Target, thioredoxin from Actinomycetes: MRLELYTSAFCGACHAARGAVAEAVGLVPALEASEKDVAFSPDEAEARGIEATPTILLTDDDGTELFRAAGVPTVPQLLTAVARHLPGS

Starting antibody Fv: VH: QVQLVQSGAEVKKPGASVKVSCKASGYTSTFSNTNWVRQAPRQGLEWMGMIRTSNGKTRYAQKFKDRVTMTRDTSTSTVYMELSSLRSEDTAVYYCARQNNEPFDPENDLYWGQGTLVTVSS VL: DIVMTQTPLSLSVTPGQPASISCRSSESRYEWLLPGVLYWYLHKPGQPPQLLIYLASERASGVPDRFSGSGSGTDFTLKISRVEAEDVGVYYCMQDVGSRWTFGGGTKVEIK

Backbone model:
């Protein structure tokens, strides 16, 4: 599973979102993270339907989108979303 | 905001199948799952499985995996649960529960249907 | 499979007295995630399950403040500070991990 963070330059809230994602990744060993600036990856942002920054996506290993959220979640909210989408044992 | 309306009560004979519907009205999340839970007389709540609205992917409880099928019709916002090879112990109230997967808005995350009584008798 | 162990199986409580219900998850690999997916329900005959607590400790809308949830790791507790007649029913903890719901065995609460 991967948390994908979409940001933009001079985005005031993006620092806080980056912090929440970093903390979640530190707590969950199987969780990876990536960050993309929408200005440097505009075709990808458009293909994924990114309409605001910050936006956080959770994807599985096949790239399937499991959920998305715009804005800055709390770390507990982010961990709830991760827990609900853990792969079956 | 979301309301779930289930199909009416059913009486079936052992060996038959039953198909219960669950129709949602109001907001529908792309990431929503519909869960099915039953309660037999004098028994606890028992999860049967779920279906994801966007792609139809299912996950079934091991107890039911060989007898249960869940499907959805996105055009009518309806989910179906079919239980085959019915036995008398399948007599229960069956609930659908939609989870919108909105952990960032927990007050709008989960809704229950009214329940459907299925009676299996010979 | 995950097992939710709930104790006690039943409580008979004098009105106005406290009640406490315990729930333990067998999931040990993701203990720090479990509060975020831990729920408490009240189920009364003829009604759908009523959500009382989400996120292990947050009261759902309209739930009286005499209900409180606590816990971390794999151990969780529901407390009712003063049991009232309307609190009669069967209480269930539930965990939602990997889009699989696991209910505890239930605790029947009755008034003496």
């Amino acid at each position: 599973m991967r948390l994908e963070l979409y940001t933009s330059a001079f985005c005031g809230a993006c620092h806080a979102a980056r912090g929440a994602v970093a903390e979640a990744v530190g707590l969950v060993p199987a969780l990876e993270a990536s960050e993309k600036d929408v200005a440097f990856s505009p075709d990808e942002a458009e293909a994924r339907g990114i309409e605001a920054t910050p936006t956080i996506l959770l994807t599985d290993d096949d790239g399937t989108e499991l959920f998305r959220a715009a804005g800055v979640p709390t770390v507990p909210q982010l961990l709830t979303a991760v827990a609900r989408h853990l792969p079956g044992s | 905001q979301v309301q779930l309306v289930q199909s009416g009560a059913e009486v079936k004979k052992p060996g038959a199948s039953v198909k219960v519907s669950c129709k949602a009205s109001g907001y529908t999340s792309t990431f929503s799952n519909t869960n099915w839970v039953r309660q037999a007389p004098r028994q606890g709540l028992e999860w049967m499985g779920m279906i994801r609205t966007s792609n139809g992917k299912t996950r079934y409880a091991q107890k039911f995996k060989d007898r249960v099928t869940m499907t959805r019709d996105t055009s009518t916002s309806t989910v179906y649960m079919e239980l085959s090879s019915l036995r008398s112990e399948d007599t229960a109230v069956y609930y659908c529960a939609r989870q919108n997967n909105e952990p960032f808005d927990p007050e709008n995350d989960l809704y229950w249907g009214q329940g459907t009584l299925v009676t299996v008798s010979s | 499979d995950i097992v939710m162990t709930q104790t006690p199986l039943s409580l008979s409580v004098t009105p106005g007295q406290p009640a406490s219900i315990s729930c333990r998850s067998s999931e040990s690999r993701y203990e720090w995630l479990l509060p975020g997916v831990l729920y408490w329900y009240l189920h009364k005959p003829g009604q759908p399950p009523q959500l009382l607590i989400y996120l292990a400790s947050e009261r759902a809308s309209g739930v009286p403040d005499r209900f409180s949830g606590s816990g971390s790791g794999t151990d969780f507790t529901l407390k009712i500070s003063r049991v009232e007649a309307e609190d009669v029913g069967v209480y269930y903890c539930m965990q939602d991990v990997g889009s699989r719901w696991t209910f505890g065995g239930g605790t029947k609460v009755e008034i003496k």

The site spans a strand (L66 to A69), a helix (P76 to H85) and neighbouring loop residues, including L27, E65 and L86. Target residues have no prefix, while H: and L: mark the antibody's heavy and light chains, each numbered sequentially.

All structures here are predicted, and outcomes come from a computed interface score rather than experiments. Each mutant is made from and compared with the baseline, the best design so far.

## Mutant 1

What does L:S99Y do in CDR-L3? It is predicted to be damaging. The serine hydrogen-bonds to the backbone of R84, but the mutant cannot be placed reliably on the target, so its contacts are unknown.

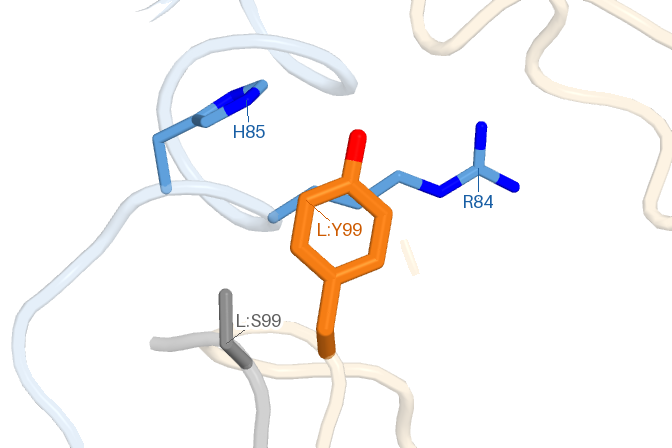
L:S99Y near R84 and H85, with the old side chain gray, the new one orange and target residues blue. In every panel, a dashed line is a polar contact in that particular model; a bond that most other predictions lack is treated as absent in the text.

## Mutant 2

How does H:N101F fare in CDR-H3? The score is essentially unchanged, so the baseline stays. Phenylalanine lies against R84 and H85, which asparagine only grazes, but neighbouring contacts shift and H:Q99 leaves R84, perhaps cancelling any gain.

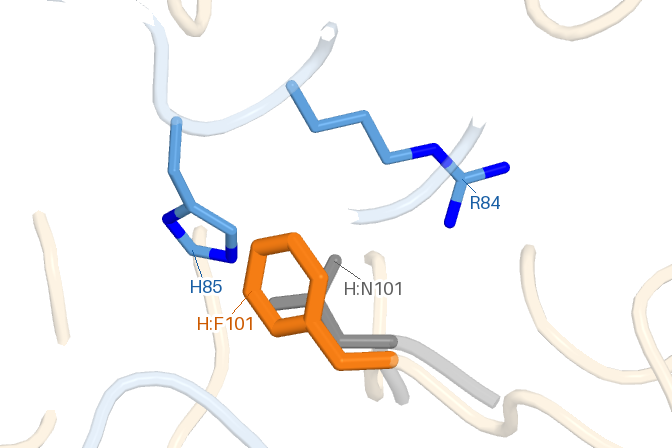
H:N101F beside R84 and H85.

## Mutant 3

Does L:L55Y in CDR-L2 make a difference? It is predicted to be tolerated, without benefit, and is not kept. Tyrosine rests on T80 where leucine scarcely reaches it, but that contact seems to add little.

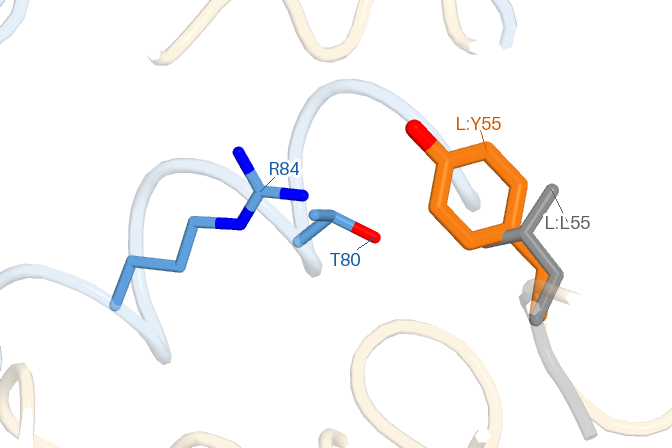
L:L55Y with T80 and R84.

## Mutant 4

What follows from H:R52S + L:L33F + L:V37G? The mutant is inferior by the score. In the baseline, H:R52 hydrogen-bonds to the L66 backbone, while L:L33 and L:V37 together cover L79, T80 and A83 on the helix. No trustworthy model of the new complex emerges, and no mutation can be singled out.

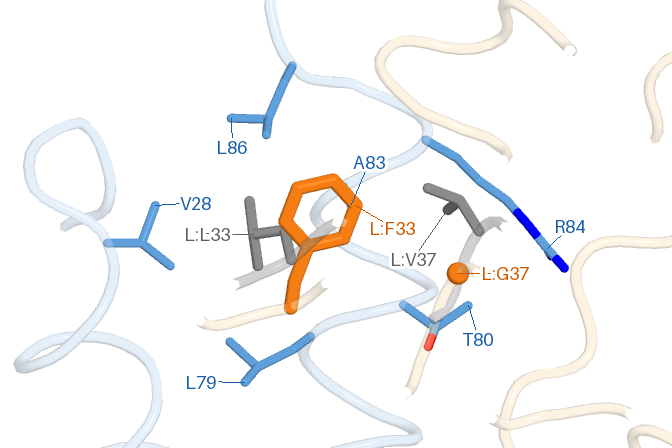
L:L33F + L:V37G around L79, T80 and A83.

## Mutant 5

How does H:F31R + H:Q99D + L:G98I compare? It comes out level and is set aside. H:D99 turns simple contact with R84 into a salt bridge, and L:I98 reaches L86, P87 and G88. H:R31 pairs with E65 but brings positive charge near R68, and H:R52 loses its bond to L66. Gains and losses may offset each other.

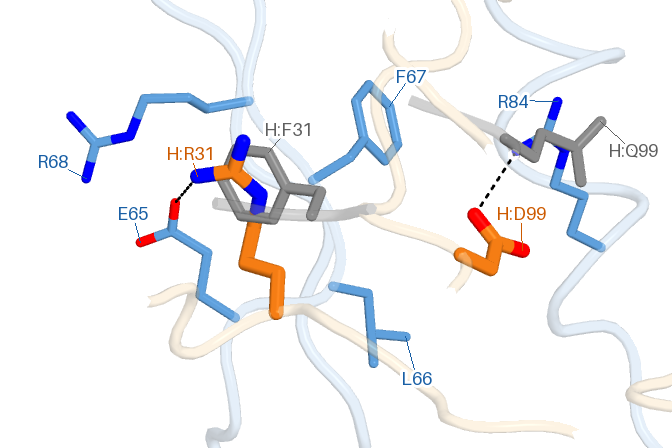
H:F31R + H:Q99D with E65, R68 and R84.

## Mutant 6

What is the effect of H:R52K + L:V97W + L:G98Y? The combination is predicted to be damaging. Beforehand, H:R52 bonds to L66, L:V97 skims A83 and L86, and L:G98 shares a backbone hydrogen bond with A83. Adjacent aromatic rings might crowd CDR-L3, but the mutant's placement is too uncertain to tell.

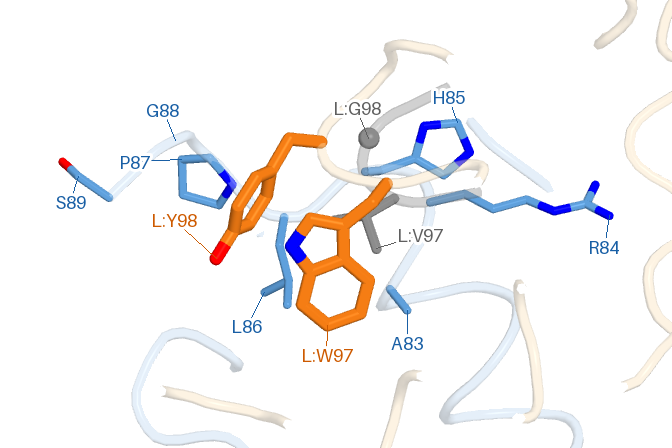
L:V97W + L:G98Y along A83 to S89.

## Mutant 7

What happens with H:F31I in CDR-H1? It is superior by the score and becomes the baseline. Phenylalanine spreads across E65 to R68, whereas isoleucine touches only E65 and F67. H:N55 gains a hydrogen bond to T64, although H:R52 loses its bond to L66 and H:Q99 its contact with R84. A compact side chain may let the heavy chain settle better beside the strand.

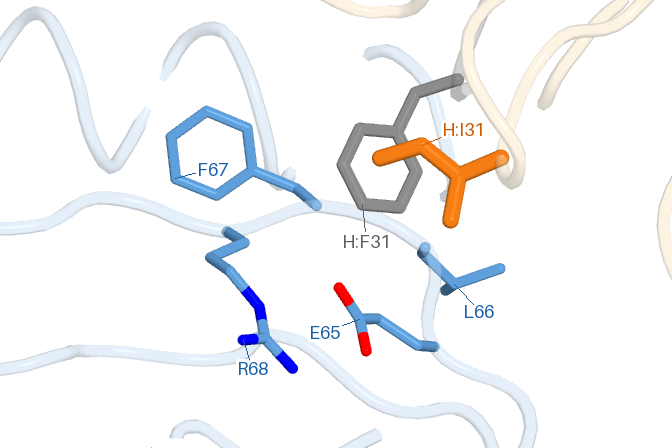
H:F31I beside E65, L66, F67 and R68.

## Mutant 8

Where does L:W32I in CDR-L1 rank? It roughly ties with the baseline, which is retained. Tryptophan meets L27 and L79, and isoleucine only L27. The bonds from H:N55 to T64 and L:G98 to R84 also disappear, at no evident cost.

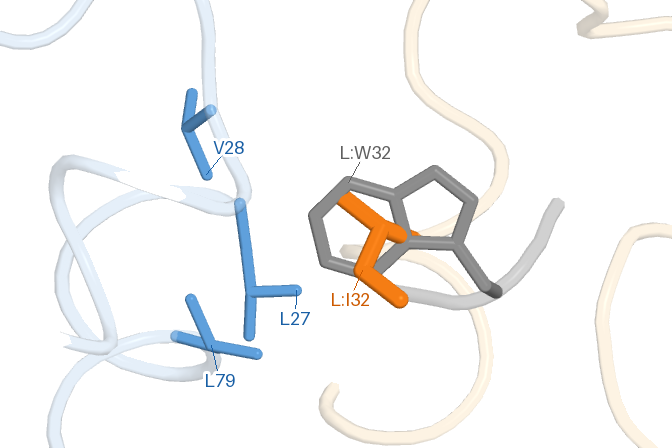
L:W32I near L27, V28 and L79.

## Mutant 9

What does L:G36S do in the same loop? By the score, it is inferior. Serine keeps glycine's backbone bond to T80, hydrogen-bonds to the P76 backbone and touches L79. However, the heavy chain loses its links from H:I31 to F67, H:N55 to T64 and H:K57 to D62. A local gain may be paid for across the interface.

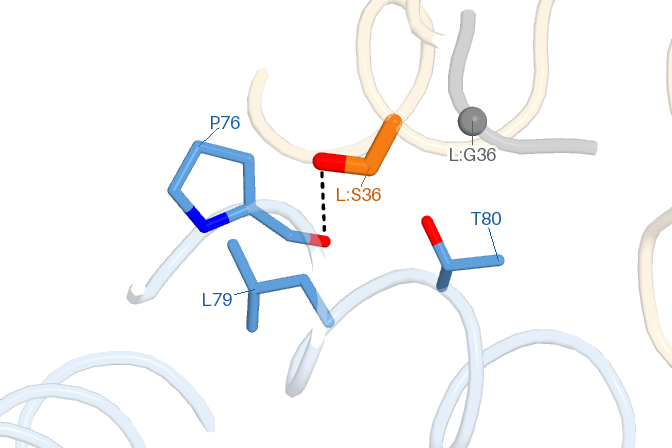
L:G36S with P76, L79 and T80.

## Mutant 10

How does H:N33Y fare in CDR-H1? It is predicted to be damaging. Tyrosine leans on H85, which asparagine only brushes, and H:N101 gains a bond to the L66 backbone. H:N55 loses T64, but that also happens harmlessly with L:W32I, so the contacts leave this result unexplained.

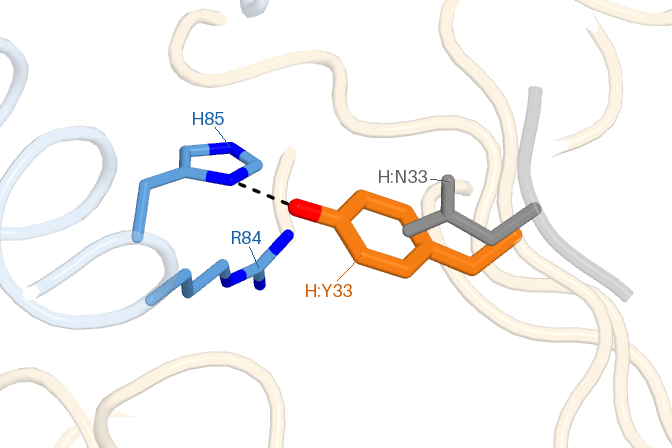
H:N33Y near R84 and H85.

## Mutant 11

What comes of H:I31L + H:F104I + L:S99H? The mutant is far inferior by the score. H:L31 trades E65 for L66, H:I104 moves from Q77 to A69, G71 and P73, and L:H99 adds a hydrogen bond to H85. The heavy chain's links to T64 and D62 vanish. A shifted fit may be responsible, but the mutations' effects cannot be separated.

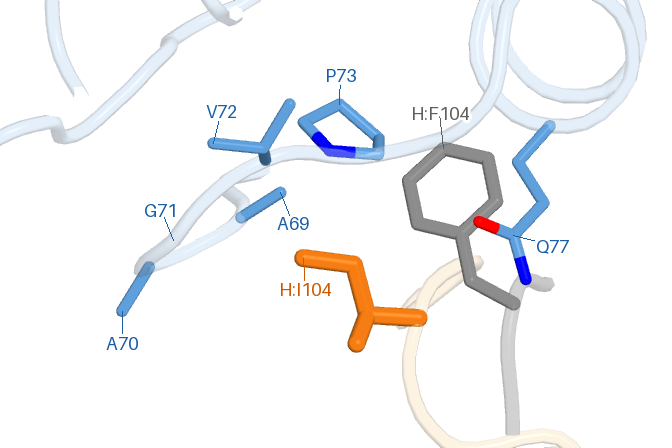
H:F104I near A69, G71, P73 and Q77, with the old binder laid onto the new pose.

## Mutant 12

Does L:Y30L in CDR-L1 matter? The prediction is neutral, and tyrosine stays. Either residue only skirts L86, suggesting a peripheral position, and closer contact between L:D96 and R84 brings no clear reward.

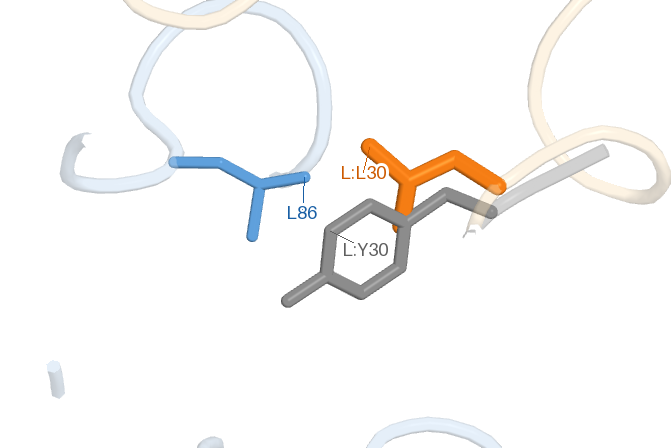
L:Y30L beside L86.

## Mutant 13

How does H:N101Y + L:Y39Q + L:D96W compare? It is predicted to be severely damaging. H:Y101 settles against H85, but R84 loses its hydrogen bond from L:Y39 and its salt bridge with L:D96, meeting a tryptophan instead. Depriving a charged group of polar partners is a plausible cause, though none of these mutations is tested alone.

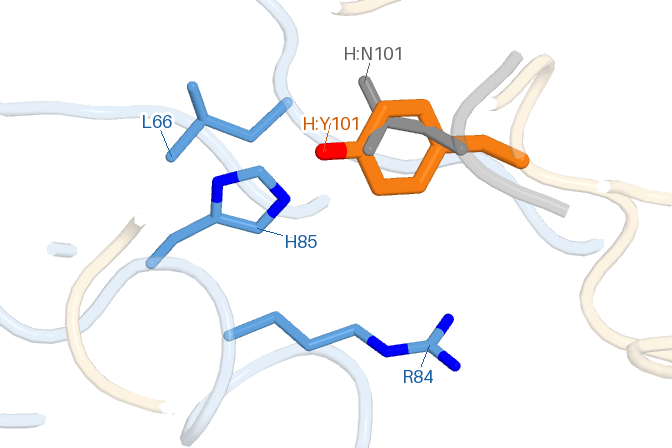
H:N101Y with L66, R84 and H85.

## Mutant 14

What does H:P103G do in CDR-H3? It is far superior by the score and is carried forward. Proline sits against F67, whereas glycine forms a backbone hydrogen bond with R68, as H:N101 now does too. Proline restricts the backbone and has no amide hydrogen, so removing it probably frees the loop to pair with the target strand.

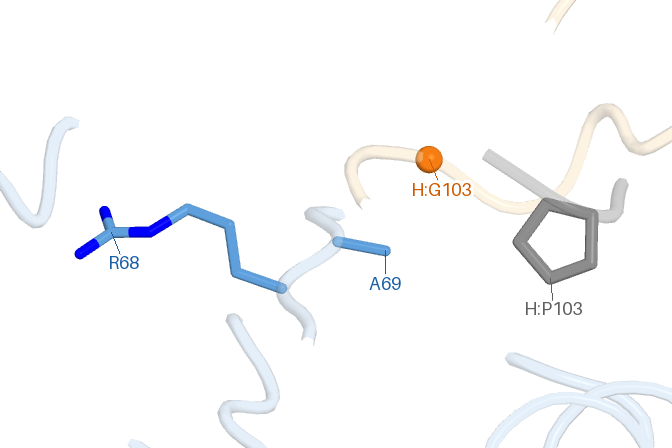
H:P103G beside R68 and A69, with the old binder laid onto the new pose.

## Mutant 15

What is the effect of L:G98A in CDR-L3? The score hardly moves, and the baseline stands. Alanine adds contact with L86 and keeps the backbone bond to A83, but loses the one to R84, apparently an even trade.

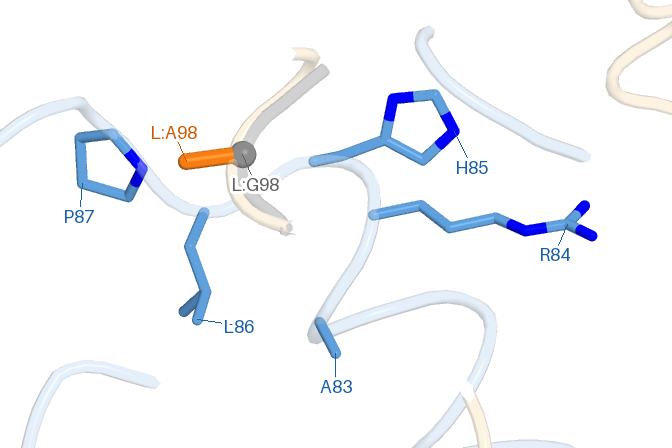
L:G98A near A83, R84 and L86.

## Mutant 16

Where does L:G36L + L:V97L + L:G98A rank? It is predicted to be advantageous, and all three mutations enter the baseline. L:L36 gives up the backbone bond to T80 and lies against L79 and T80. L:L97 makes fuller contact with A83, L:A98 reaches L86, and H:Q99 returns to R84. Better nonpolar coverage of the helix may explain the gain. Since L:G98A alone is neutral, at least one of the leucines seems necessary.

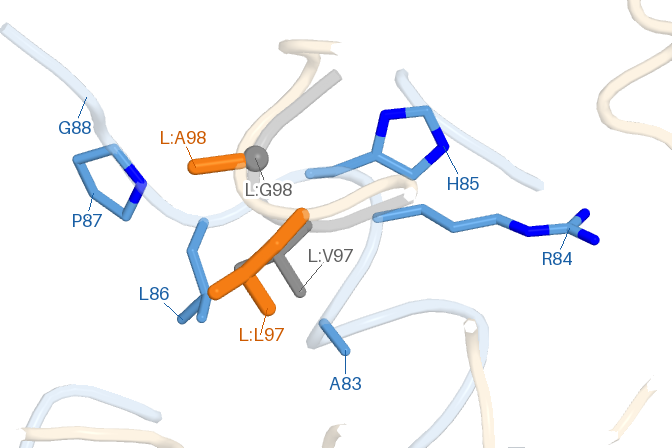
L:V97L + L:G98A along A83 to G88.

## Mutant 17

What happens with H:G103N? It is predicted to be tolerated, with no gain, so glycine remains. Asparagine loses the backbone bond to R68 and only grazes the strand. This suggests that the benefit of H:P103G owes more to removing proline than to glycine's own hydrogen bond.

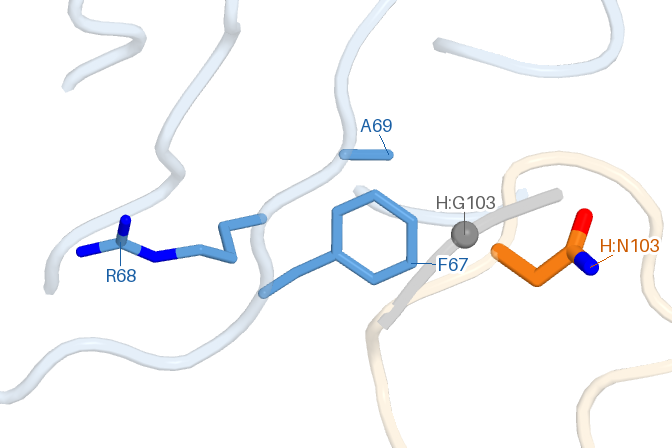
H:G103N beside F67, R68 and A69.

## Mutant 18

How does H:I31V fare? It scores about the same and is not adopted. Valine keeps contact with E65 but not R68. H:R52 gains a hydrogen bond to H85, while H:Q99 and L:Y39 lose their links to R84. Either beta-branched side chain appears to suit this position.

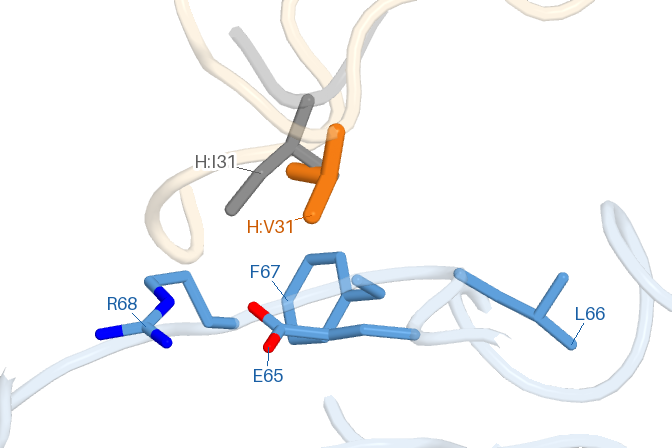
H:I31V with E65, L66, F67 and R68.

## The resulting design

The best design is mutant 16, which carries H:F31I + H:P103G + L:G36L + L:V97L + L:G98A. It is far superior to the start by the score, and its interface is predicted with confidence.

Its sequence: VH: QVQLVQSGAEVKKPGASVKVSCKASGYTSTISNTNWVRQAPRQGLEWMGMIRTSNGKTRYAQKFKDRVTMTRDTSTSTVYMELSSLRSEDTAVYYCARQNNEGFDPENDLYWGQGTLVTVSS VL: DIVMTQTPLSLSVTPGQPASISCRSSESRYEWLLPLVLYWYLHKPGQPPQLLIYLASERASGVPDRFSGSGSGTDFTLKISRVEAEDVGVYYCMQDLASRWTFGGGTKVEIK

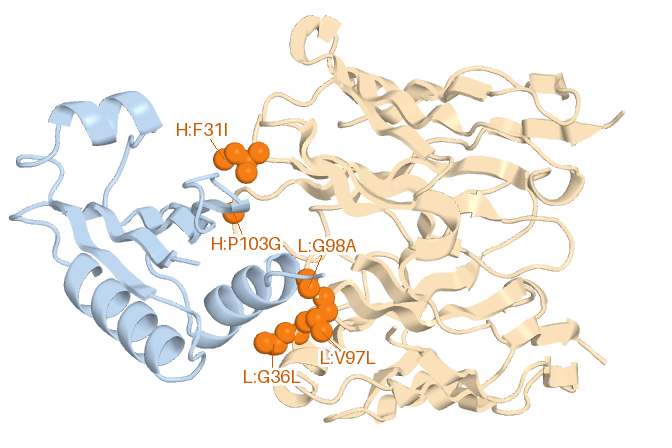
The whole complex, with the target pale blue, the binder pale orange and side chains that differ from the start as orange spheres.

Along the target strand, the predictions favor a CDR-H3 free to pair its backbone with R68, with glycine or asparagine rather than proline at H:103. They also favor a compact, beta-branched residue at H:31, next to E65. H:F104 covers F67, A69, P73 and Q77 in the best model, though its contribution is never isolated.

Along the helix, they favor aliphatic side chains at L:33, L:36 and L:97, against L79, T80 and A83. R84 is modelled with salt bridges to L:D96 and H:D109, a hydrogen bond to L:Y39 and backbone bonds to L:S99, an acidic and polar setting that seems worth preserving.

The predictions disfavor tyrosine at L:99 or H:33, serine at L:36, and combinations that put bulky aromatics into CDR-L3 or strip R84 of polar partners. Extra contact alone is often unrewarded, so a mutation is best judged by its predicted effect on the strand and helix together.